# Design review: a nanobody against a bacterial SCP orthologue domain-containing protein

The nanobody covers a target surface built from strands, adjoining loops and helical segments, where arginines border a patch of proline, alanine and valine side chains. The target is a bacterial SCP orthologue domain-containing protein, possibly just one domain of it.

Target sequence: MPRRTIDDGDGRSALAAVQGGSTARADVATAVRWTLQRLAEDVPGNSVEVRVPPYAAVQAIPGPRHTRGTPPNVVETDAATWIALATGTLRWDEAVEAARVSASGSRADLTEFLPVRLAG

Starting nanobody (VHH): ELQLVESGGGLVQAGGSLTVSCAASGFTFSDYIMGWSRQAPGKERELVAAIFNRGWIYYADTVKGRFTISRDNAKNTLYLQMNSLKPEDTAMYYCAADLDRDNFIIIDEFEYWGQGTQVTVSG

This is the structural model for those sequences.
């Protein structure tokens, strides 16, 4: 269970604010955390770690679980890139081509899982 | 009772080095994410570095290459080595701790905080 669950209403409000131009830390943090939470809820698993520092990281996606040491499948990106991926305004392949994500491991490909299901 | 006590702050010249330490007690130290956050006057608190029990280390872009976080689980102590210090590094530095959960981690919000140690960098 996550240490903290972000309410969908709060998440959608923060995301709308960020999409409207807000750079407020609270809006960005809530939008990132909520969209990562939704990814992990929609595609539960432990095969890929998705990191969006300094706000949050999740493990998601079915497959082999790493139990010790450095995770074998890691995606890392900044908040702006993650929000664009999560909302579908940037495709995964575009983000990789533009070097906007760091993807390590044979299963660190989010194409099938983006955009995140953010409605209802 | 969980306690975090920082030490080692002080006045240092720009370009200098300083190590701050955090003594932890009242919990199983190795189960926790440990981190350093800083707050300059009139600014929001900023996560500087964090160290996870699986070995992942995070640094803010503003300190990468200059700061090194480390932990000594045998001594229940967290360290931050700060090199090439700049006046903008001036802040109260707080030790922080949060239980390390594998599934969903909020990196820059910690449940437990120390009282801080002041680092002042003069030009």
């Amino acid at each position: 269970m996550p240490r903290r669950t972000i309410d969908d209403g709060d998440g959608r409000s923060a995301l709308a604010a960020v999409q409207g131009g807000s750079t407020a830390r609270a809006d960005v943090a809530t939008a990132v955390r909520w969209t990562l939470q939704r990814l992990a809820e929609d595609v539960p698993g432990n095969s890929v770690e998705v990191r969006v520092p300094p706000y949050a990281a999740v493990q998601a996606i079915p497959g082999p679980r790493h139990t010790r040491g450095t995770p074998p499948n890691v995606v890392e990106t900044d908040a702006a890139t993650w929000i664009a991926l999560a909302t579908g305004t940037l495709r995964w392949d575009e983000a990789v081509e533009a070097a906007r994500v760091s993807a390590s491991g044979s299963r660190a490909d989010l194409t099938e899982f983006l955009p995140v299901r953010l409605a209802g | 009772e969980l306690q975090l006590v920082e030490s080692g702050g002080g006045l240092v010249q720009a370009g200098g080095s300083l190590t701050v330490s955090c003594a932890a007690s009242g919990f199983t130290f190795s189960d926790y994410i440990m981190g350093w956050s800083r707050q300059a006057p009139g600014k929001e608190r900023e996560l500087v570095a964090a160290i996870f029990n699986r070995g992942w280390i995070y640094y803010a872009d503003t300190v990468k290459g200059r700061f090194t976080i480390s932990r000594d689980n045998a001594k229940n102590t967290l360290y931050l080595q700060m090199n090439s210090l700049k006046p903008e590094d001036t802040a109260m530095y707080y030790c922080a701790a949060d239980l390390d959960r594998d599934n969903f981690i909020i990196i820059d919000e910690f449940e437990y905080w120390g009282q801080g140690t002041q680092v002042t960098v003069s030009g």

All structures here are computed, and every judgment about binding rests on calculation rather than experiment. Each candidate is compared with the template, the best design up to that point. Numbering is sequential along each chain, and all edits are to the binder.

## 1. F104L and I105F

In CDR3, Phe104 rests against target Arg33, Gln37 and Val58, while Ile105 makes a backbone hydrogen bond with target Ala57. The candidate ranks worse. The backbone bond survives, but Leu104 reaches only Val58, and binder Ile106 loses target Arg4. Leucine may underfill the ring's site, though either edit could be responsible.

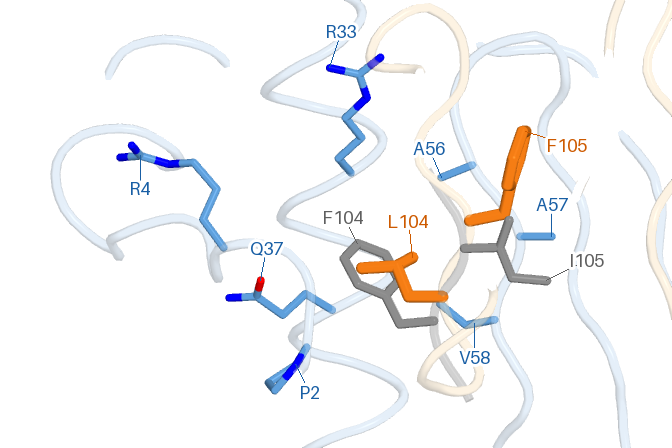
F104L and I105F, with old side chains in gray, new ones in orange and target residues, including Arg33, Ala57 and Val58, in blue. Each close-up shows one of several predicted models, with close polar atoms joined by dashes; a bond that most other predictions lack is treated as absent in the text.

## 2. I107D and E109D

Ile107 in CDR3 lies along target Pro53 through Ala56 and bonds to the Tyr55 backbone, while Glu109 forms a salt bridge with target Arg33. These edits are predicted to be very harmful, and the binder can no longer be placed reliably. A carboxylate on a nonpolar patch is a plausible cause, but the shorter acid at 109 may contribute.

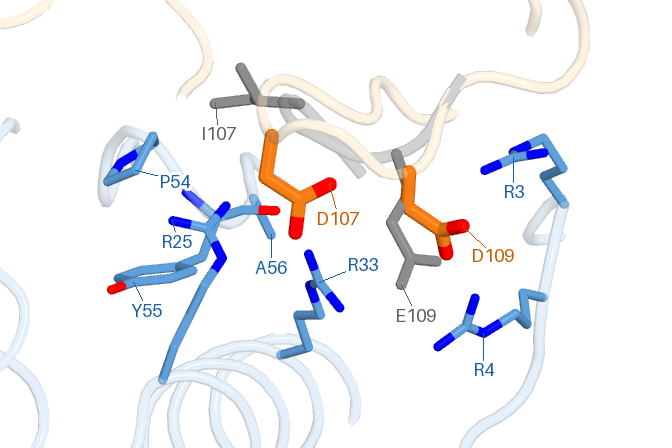
I107D and E109D laid onto the template's pose, near target Arg33, Pro54 and Tyr55.

## 3. R54T

Arg54 in CDR2 only grazes target His66, Gly69 and Thr70. With threonine there, the design is predicted to bind worse. Thr54 makes no lasting contact, and binder Phe104 picks up target Ala56. These small changes do not explain the decline.

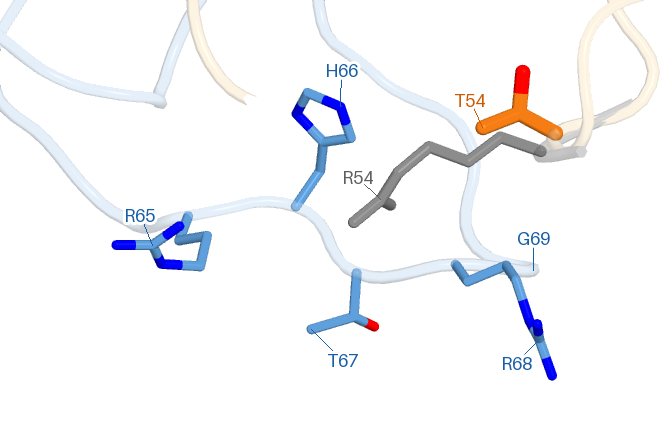
R54T beside target residues Arg65 to Gly69.

## 4. I107M

Methionine replaces the isoleucine covering target Pro53 through Ala56. The edit is predicted to be harmless but brings no gain, so the template stays. Met107 keeps that packing and the backbone bond to target Tyr55, suggesting that a similarly nonpolar side chain can do the same job.

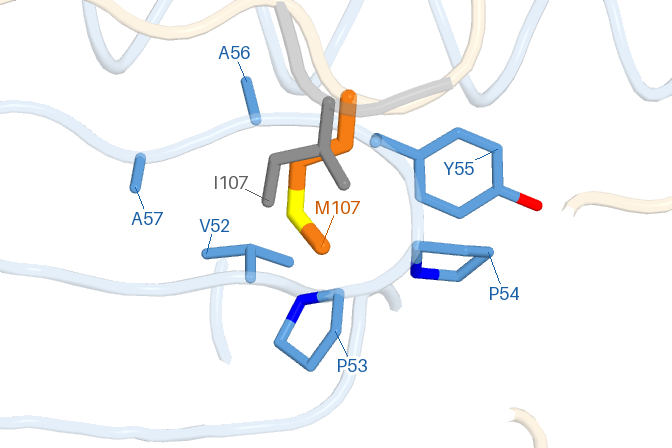
I107M against target residues Val52 to Ala57.

## 5. D108L

Asp108 in CDR3 forms salt bridges with target Arg25 and Arg33, touches Pro54 and Tyr55, and bonds to the Pro54 backbone. Leucine is expected to reduce affinity. It retains the packing, but the salt bridges vanish, its backbone bond moves to Tyr55, and neighboring CDR3 residues lose contacts. The acid probably helps anchor the loop.

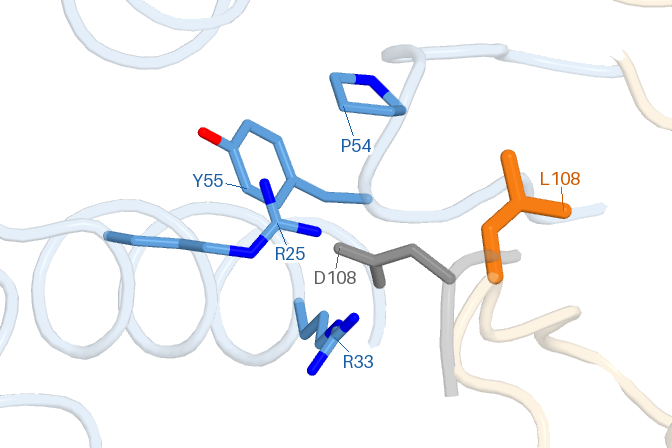
D108L with target Arg25, Arg33, Pro54 and Tyr55.

## 6. I106F and F110Y

Within CDR3, Ile106 sits against target Arg4 and Arg33, whereas Phe110 has no consistent partner on the target. This candidate ranks better and becomes the template. Phe106 contacts the same arginines, Tyr110 brushes Arg4, and binder Ile105 now packs against target Ala57. An aromatic face can stack on arginine's flat charged group, which may explain the gain, but neither edit is tested alone.

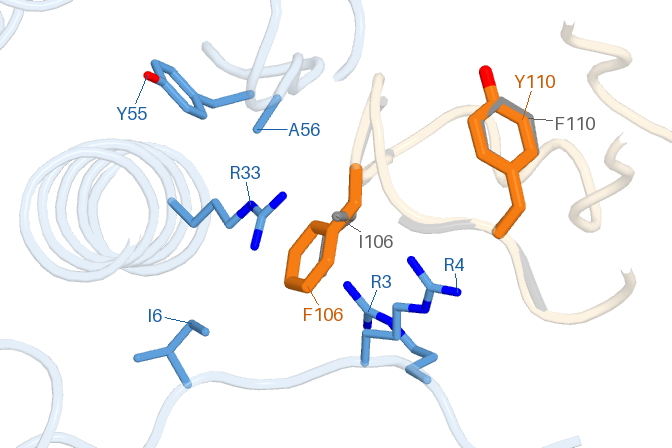
I106F and F110Y near target Arg4, Ile6 and Arg33.

## 7. D108I

Isoleucine takes the place of the aspartate paired with target Arg25 and Arg33. The result ranks far worse, with no dependable binding geometry. As with leucine, the missing charge is a likely cause, and branching close to the backbone may add strain.

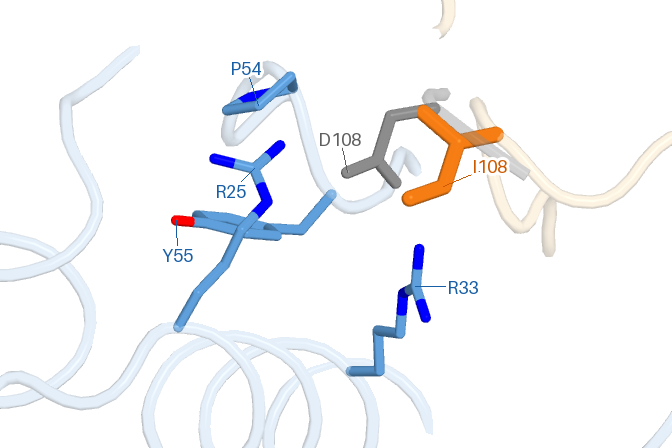
D108I near target Arg25, Arg33, Pro54 and Tyr55.

## 8. W56E

Trp56 in CDR2 leans on target Arg51. Glutamate here is expected to reduce affinity sharply. Glu56 does form a salt bridge with Arg51, but it also sits close to target Glu49. Repulsion between the acids and loss of the broad indole surface probably outweigh the new pairing.

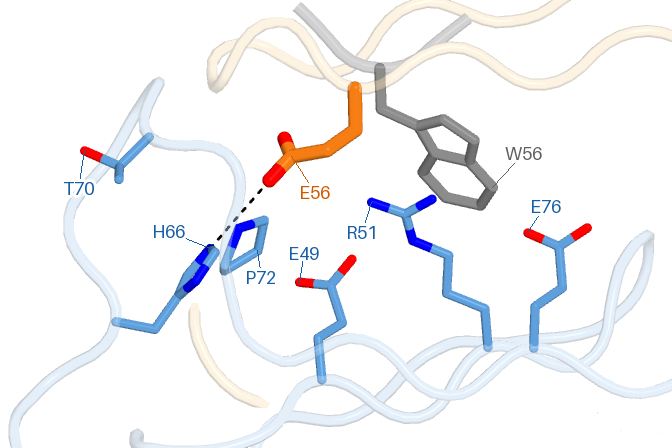
W56E among target Glu49, Arg51, His66 and Glu76.

## 9. N103W and F106E

Asn103 in CDR3 shares a backbone hydrogen bond with target Gln59, and Phe106 lies against target Arg4 and Arg33. The candidate is predicted to bind much worse and yields no trustworthy complex. Glutamate may be a poor substitute for ring packing even beside arginines, or tryptophan may be too bulky at 103.

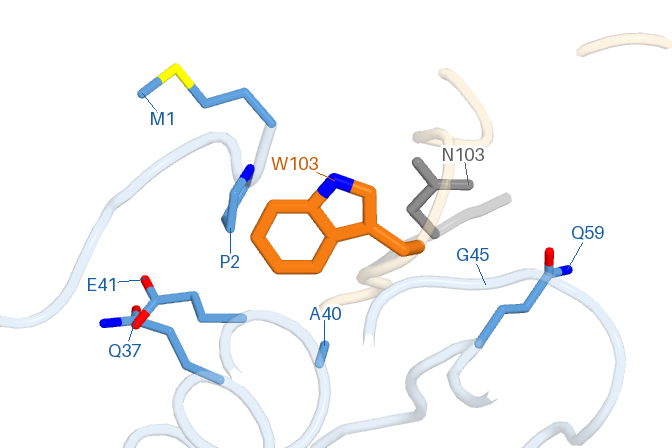
N103W near target Gln37, Glu41 and Gln59.

## 10. I105L and I107L

Ile105 meets target Ala57 through packing and a backbone bond, and Ile107 covers target Pro53 through Ala56. Changing both to leucine ranks worse. Their backbone bonds persist, but Leu105 stops packing against Ala57 while Leu107 extends to it. Side-chain shape seems to matter, although this pair alone cannot show where.

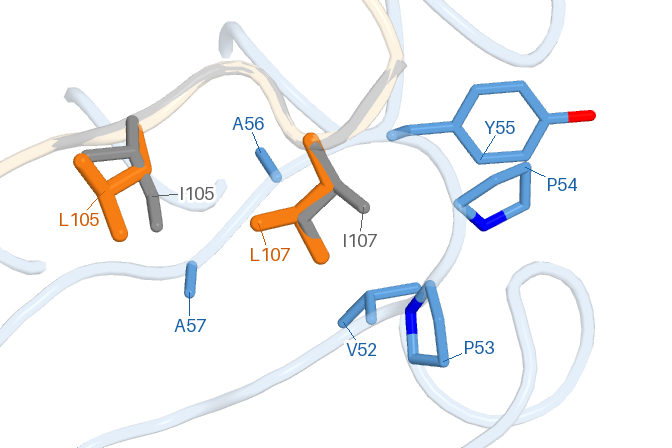
I105L and I107L along target residues Val52 to Ala57.

## 11. F106Y

This edit adds a hydroxyl to the ring touching target Arg4 and Arg33. The ranking is essentially unchanged, and the template keeps phenylalanine. Tyr106 holds the same partners, and binder Phe104 gains target Leu36. The shared aromatic ring appears to be what counts.

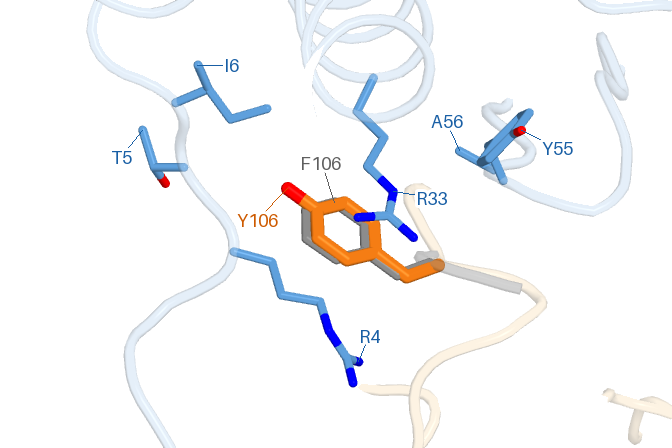
F106Y with target Arg4, Ile6 and Arg33.

## 12. N103D

Asn103, bonded through its backbone to target Gln59, becomes an acid of similar size. Predicted binding stays about level, so the edit is not retained. Asp103 preserves the bond and adds a salt bridge with target Arg3. A charge pair so near the chain's end may be too mobile or exposed to help.

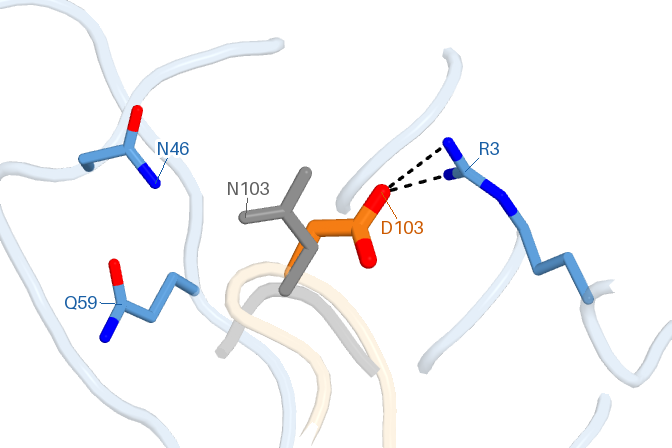
N103D with target Arg3, Asn46 and Gln59.

## 13. F52T

Phe52 in CDR2 makes no sustained contact with the target. Threonine is predicted to be helpful and enters the template. Thr52 has no lasting contact either, but binder Trp56 gains packing against target Pro53, Ala56 and Ala57, while binder Ile107 gives up packing against Pro53, Tyr55 and Ala56. The benefit is probably indirect, with a smaller neighbor letting the tryptophan settle onto the nonpolar patch.

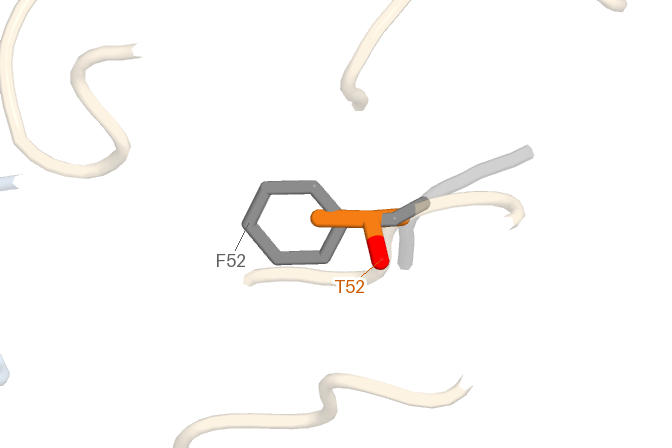
F52T, with no target residue close enough to be drawn.

## 14. I105F

Ile105, which touches target Ala57 and bonds to its backbone, now becomes phenylalanine with no accompanying edit. The candidate ranks far worse, and its placement on the target is uncertain. A ring may crowd the backbone pairing. Phe105 keeps that bond in candidate 1, however, so the disruption may depend on its surroundings.

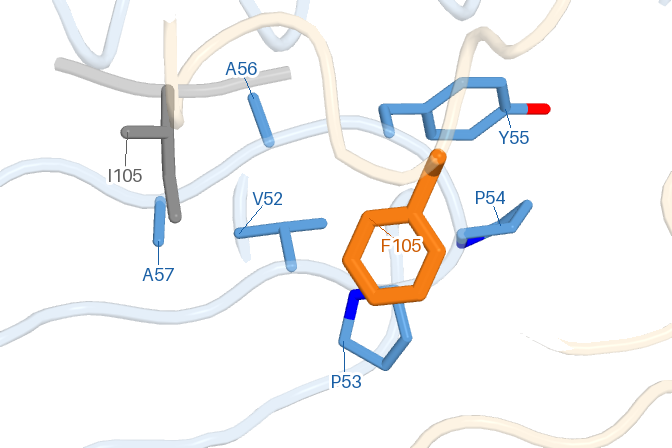
I105F laid onto the template's pose, beside target residues Val52 to Ala57.

## 15. I107L

In the current template, Ile107 packs only against target Pro54 and bonds to the Tyr55 backbone. Leucine is expected to enhance affinity and is carried forward. It stays against Pro54 and moves its backbone bond there. Binder Phe104 gains target Ile6, while binder Asn103 loses its bond to target Gln59.

The loop seems to reseat slightly. The contrast with candidate 10 could reflect either the cost of I105L there or the presence of Thr52 here.

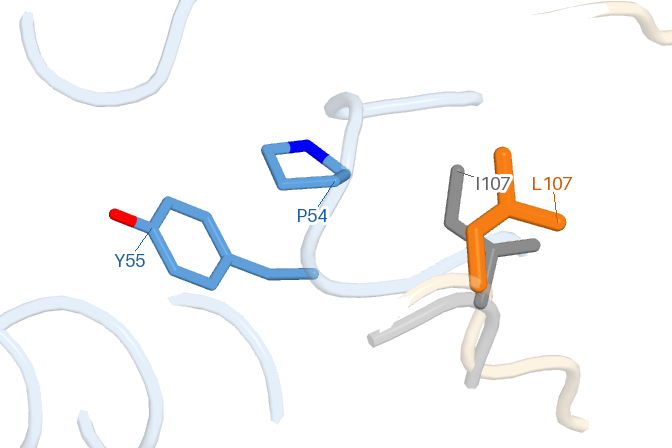
I107L beside target Pro54 and Tyr55.

## 16. R54Q and D108E

Binder Arg54 now forms a salt bridge with target Glu49 and a backbone hydrogen bond to target Arg51. Asp108 still pairs with target Arg25 and Arg33. Together the edits are predicted to be strongly harmful.

The binder shifts, and Gln54 bonds to target Arg65 instead. Glu108 keeps the salt bridges but loses the backbone bond to target Pro54 and the packing against Tyr55. Binder Trp56 slides from target Arg51, Pro53 and Ala56 toward Glu49 and Val58. Either the lost charge at 54 or the longer acid at 108 could drive the movement.

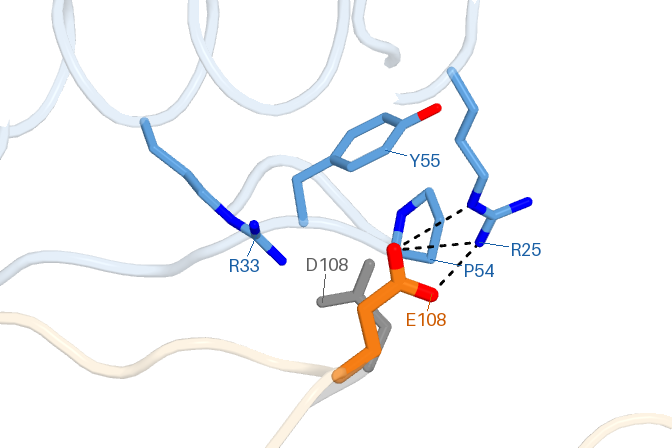
D108E with target Arg25, Arg33, Pro54 and Tyr55.

## 17. I105Y and F106H

Ile105 bonds to the backbone of target Ala57, and Phe106 contacts target Arg4, Arg33 and Ala56. This combination ranks far worse, leaving no reliable model of the complex. The result echoes phenylalanine at 105, although a smaller, more polar ring at 106 may also cost packing.

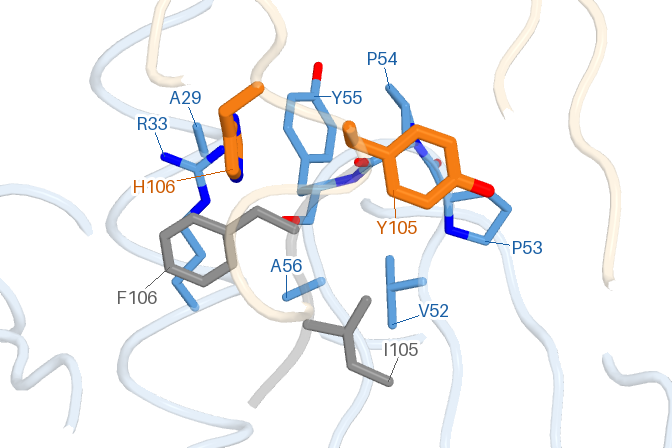
I105Y and F106H laid onto the template's pose, near target Arg33, Tyr55 and Ala56.

## 18. F104Y

Phe104 nestles among target Arg4, Ile6, Arg33, Gln37 and Val58. With a hydroxyl added, the design is predicted to bind far worse. Tyr104 hydrogen-bonds to the Arg33 backbone but packs only against Gln37 and Val58, and binder Arg54 loses its bond to target Arg51. Accommodating the hydroxyl probably displaces the ring from a snug site.

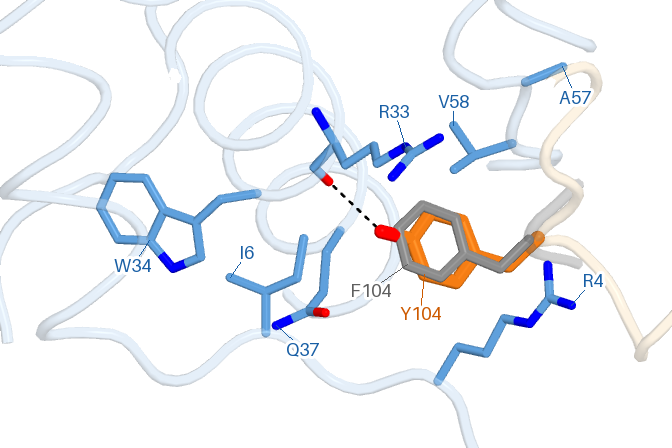
F104Y among target Arg4, Ile6, Arg33, Gln37 and Val58.

## The final design and what the target favors

Candidate 15 is the best design overall. It carries F52T, I106F, I107L and F110Y, ranks far better than the start, and has a confidently predicted interface.

Final sequence: ELQLVESGGGLVQAGGSLTVSCAASGFTFSDYIMGWSRQAPGKERELVAAITNRGWIYYADTVKGRFTISRDNAKNTLYLQMNSLKPEDTAMYYCAADLDRDNFIFLDEYEYWGQGTQVTVSG

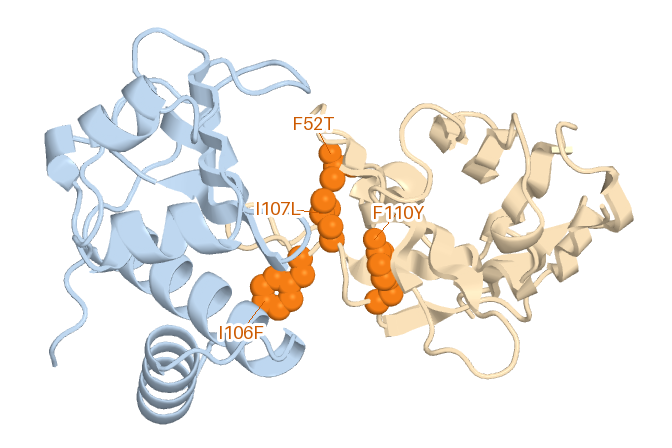
The final complex, with the target in pale blue, the binder in pale orange and side chains that differ from the start as orange spheres.

The predictions favor a CDR3 that pairs its backbone with target Pro54 and Ala57 while combining nonpolar packing with acids directed at arginines. On the binder, that means phenylalanine at 104, isoleucine at 105, and phenylalanine or tyrosine at 106. Position 107 suits a medium-sized nonpolar side chain, with leucine preferred in the final setting. Binder Asp108 engages target Arg25 and Arg33, supported by salt bridges from binder Glu109 to Arg33 and from binder Asp98 to target Arg4.

In CDR2, the predictions favor arginine at 54 facing target Glu49, and tryptophan at 56 spread across target Arg51 and the nonpolar patch. Binder Tyr58 covers target Pro53 and Pro54, and threonine at binder position 52 appears to leave the tryptophan room.

The single edits argue against a hydrophobic residue at 108, tyrosine at 104, phenylalanine at 105, threonine at 54 and glutamate at 56. Acids at 106 or 107 and glutamate at 108 are also suspect, though they appear only in paired edits. A new salt bridge or hydrogen bond is not enough to improve predicted binding here, especially when it comes at the expense of aromatic packing.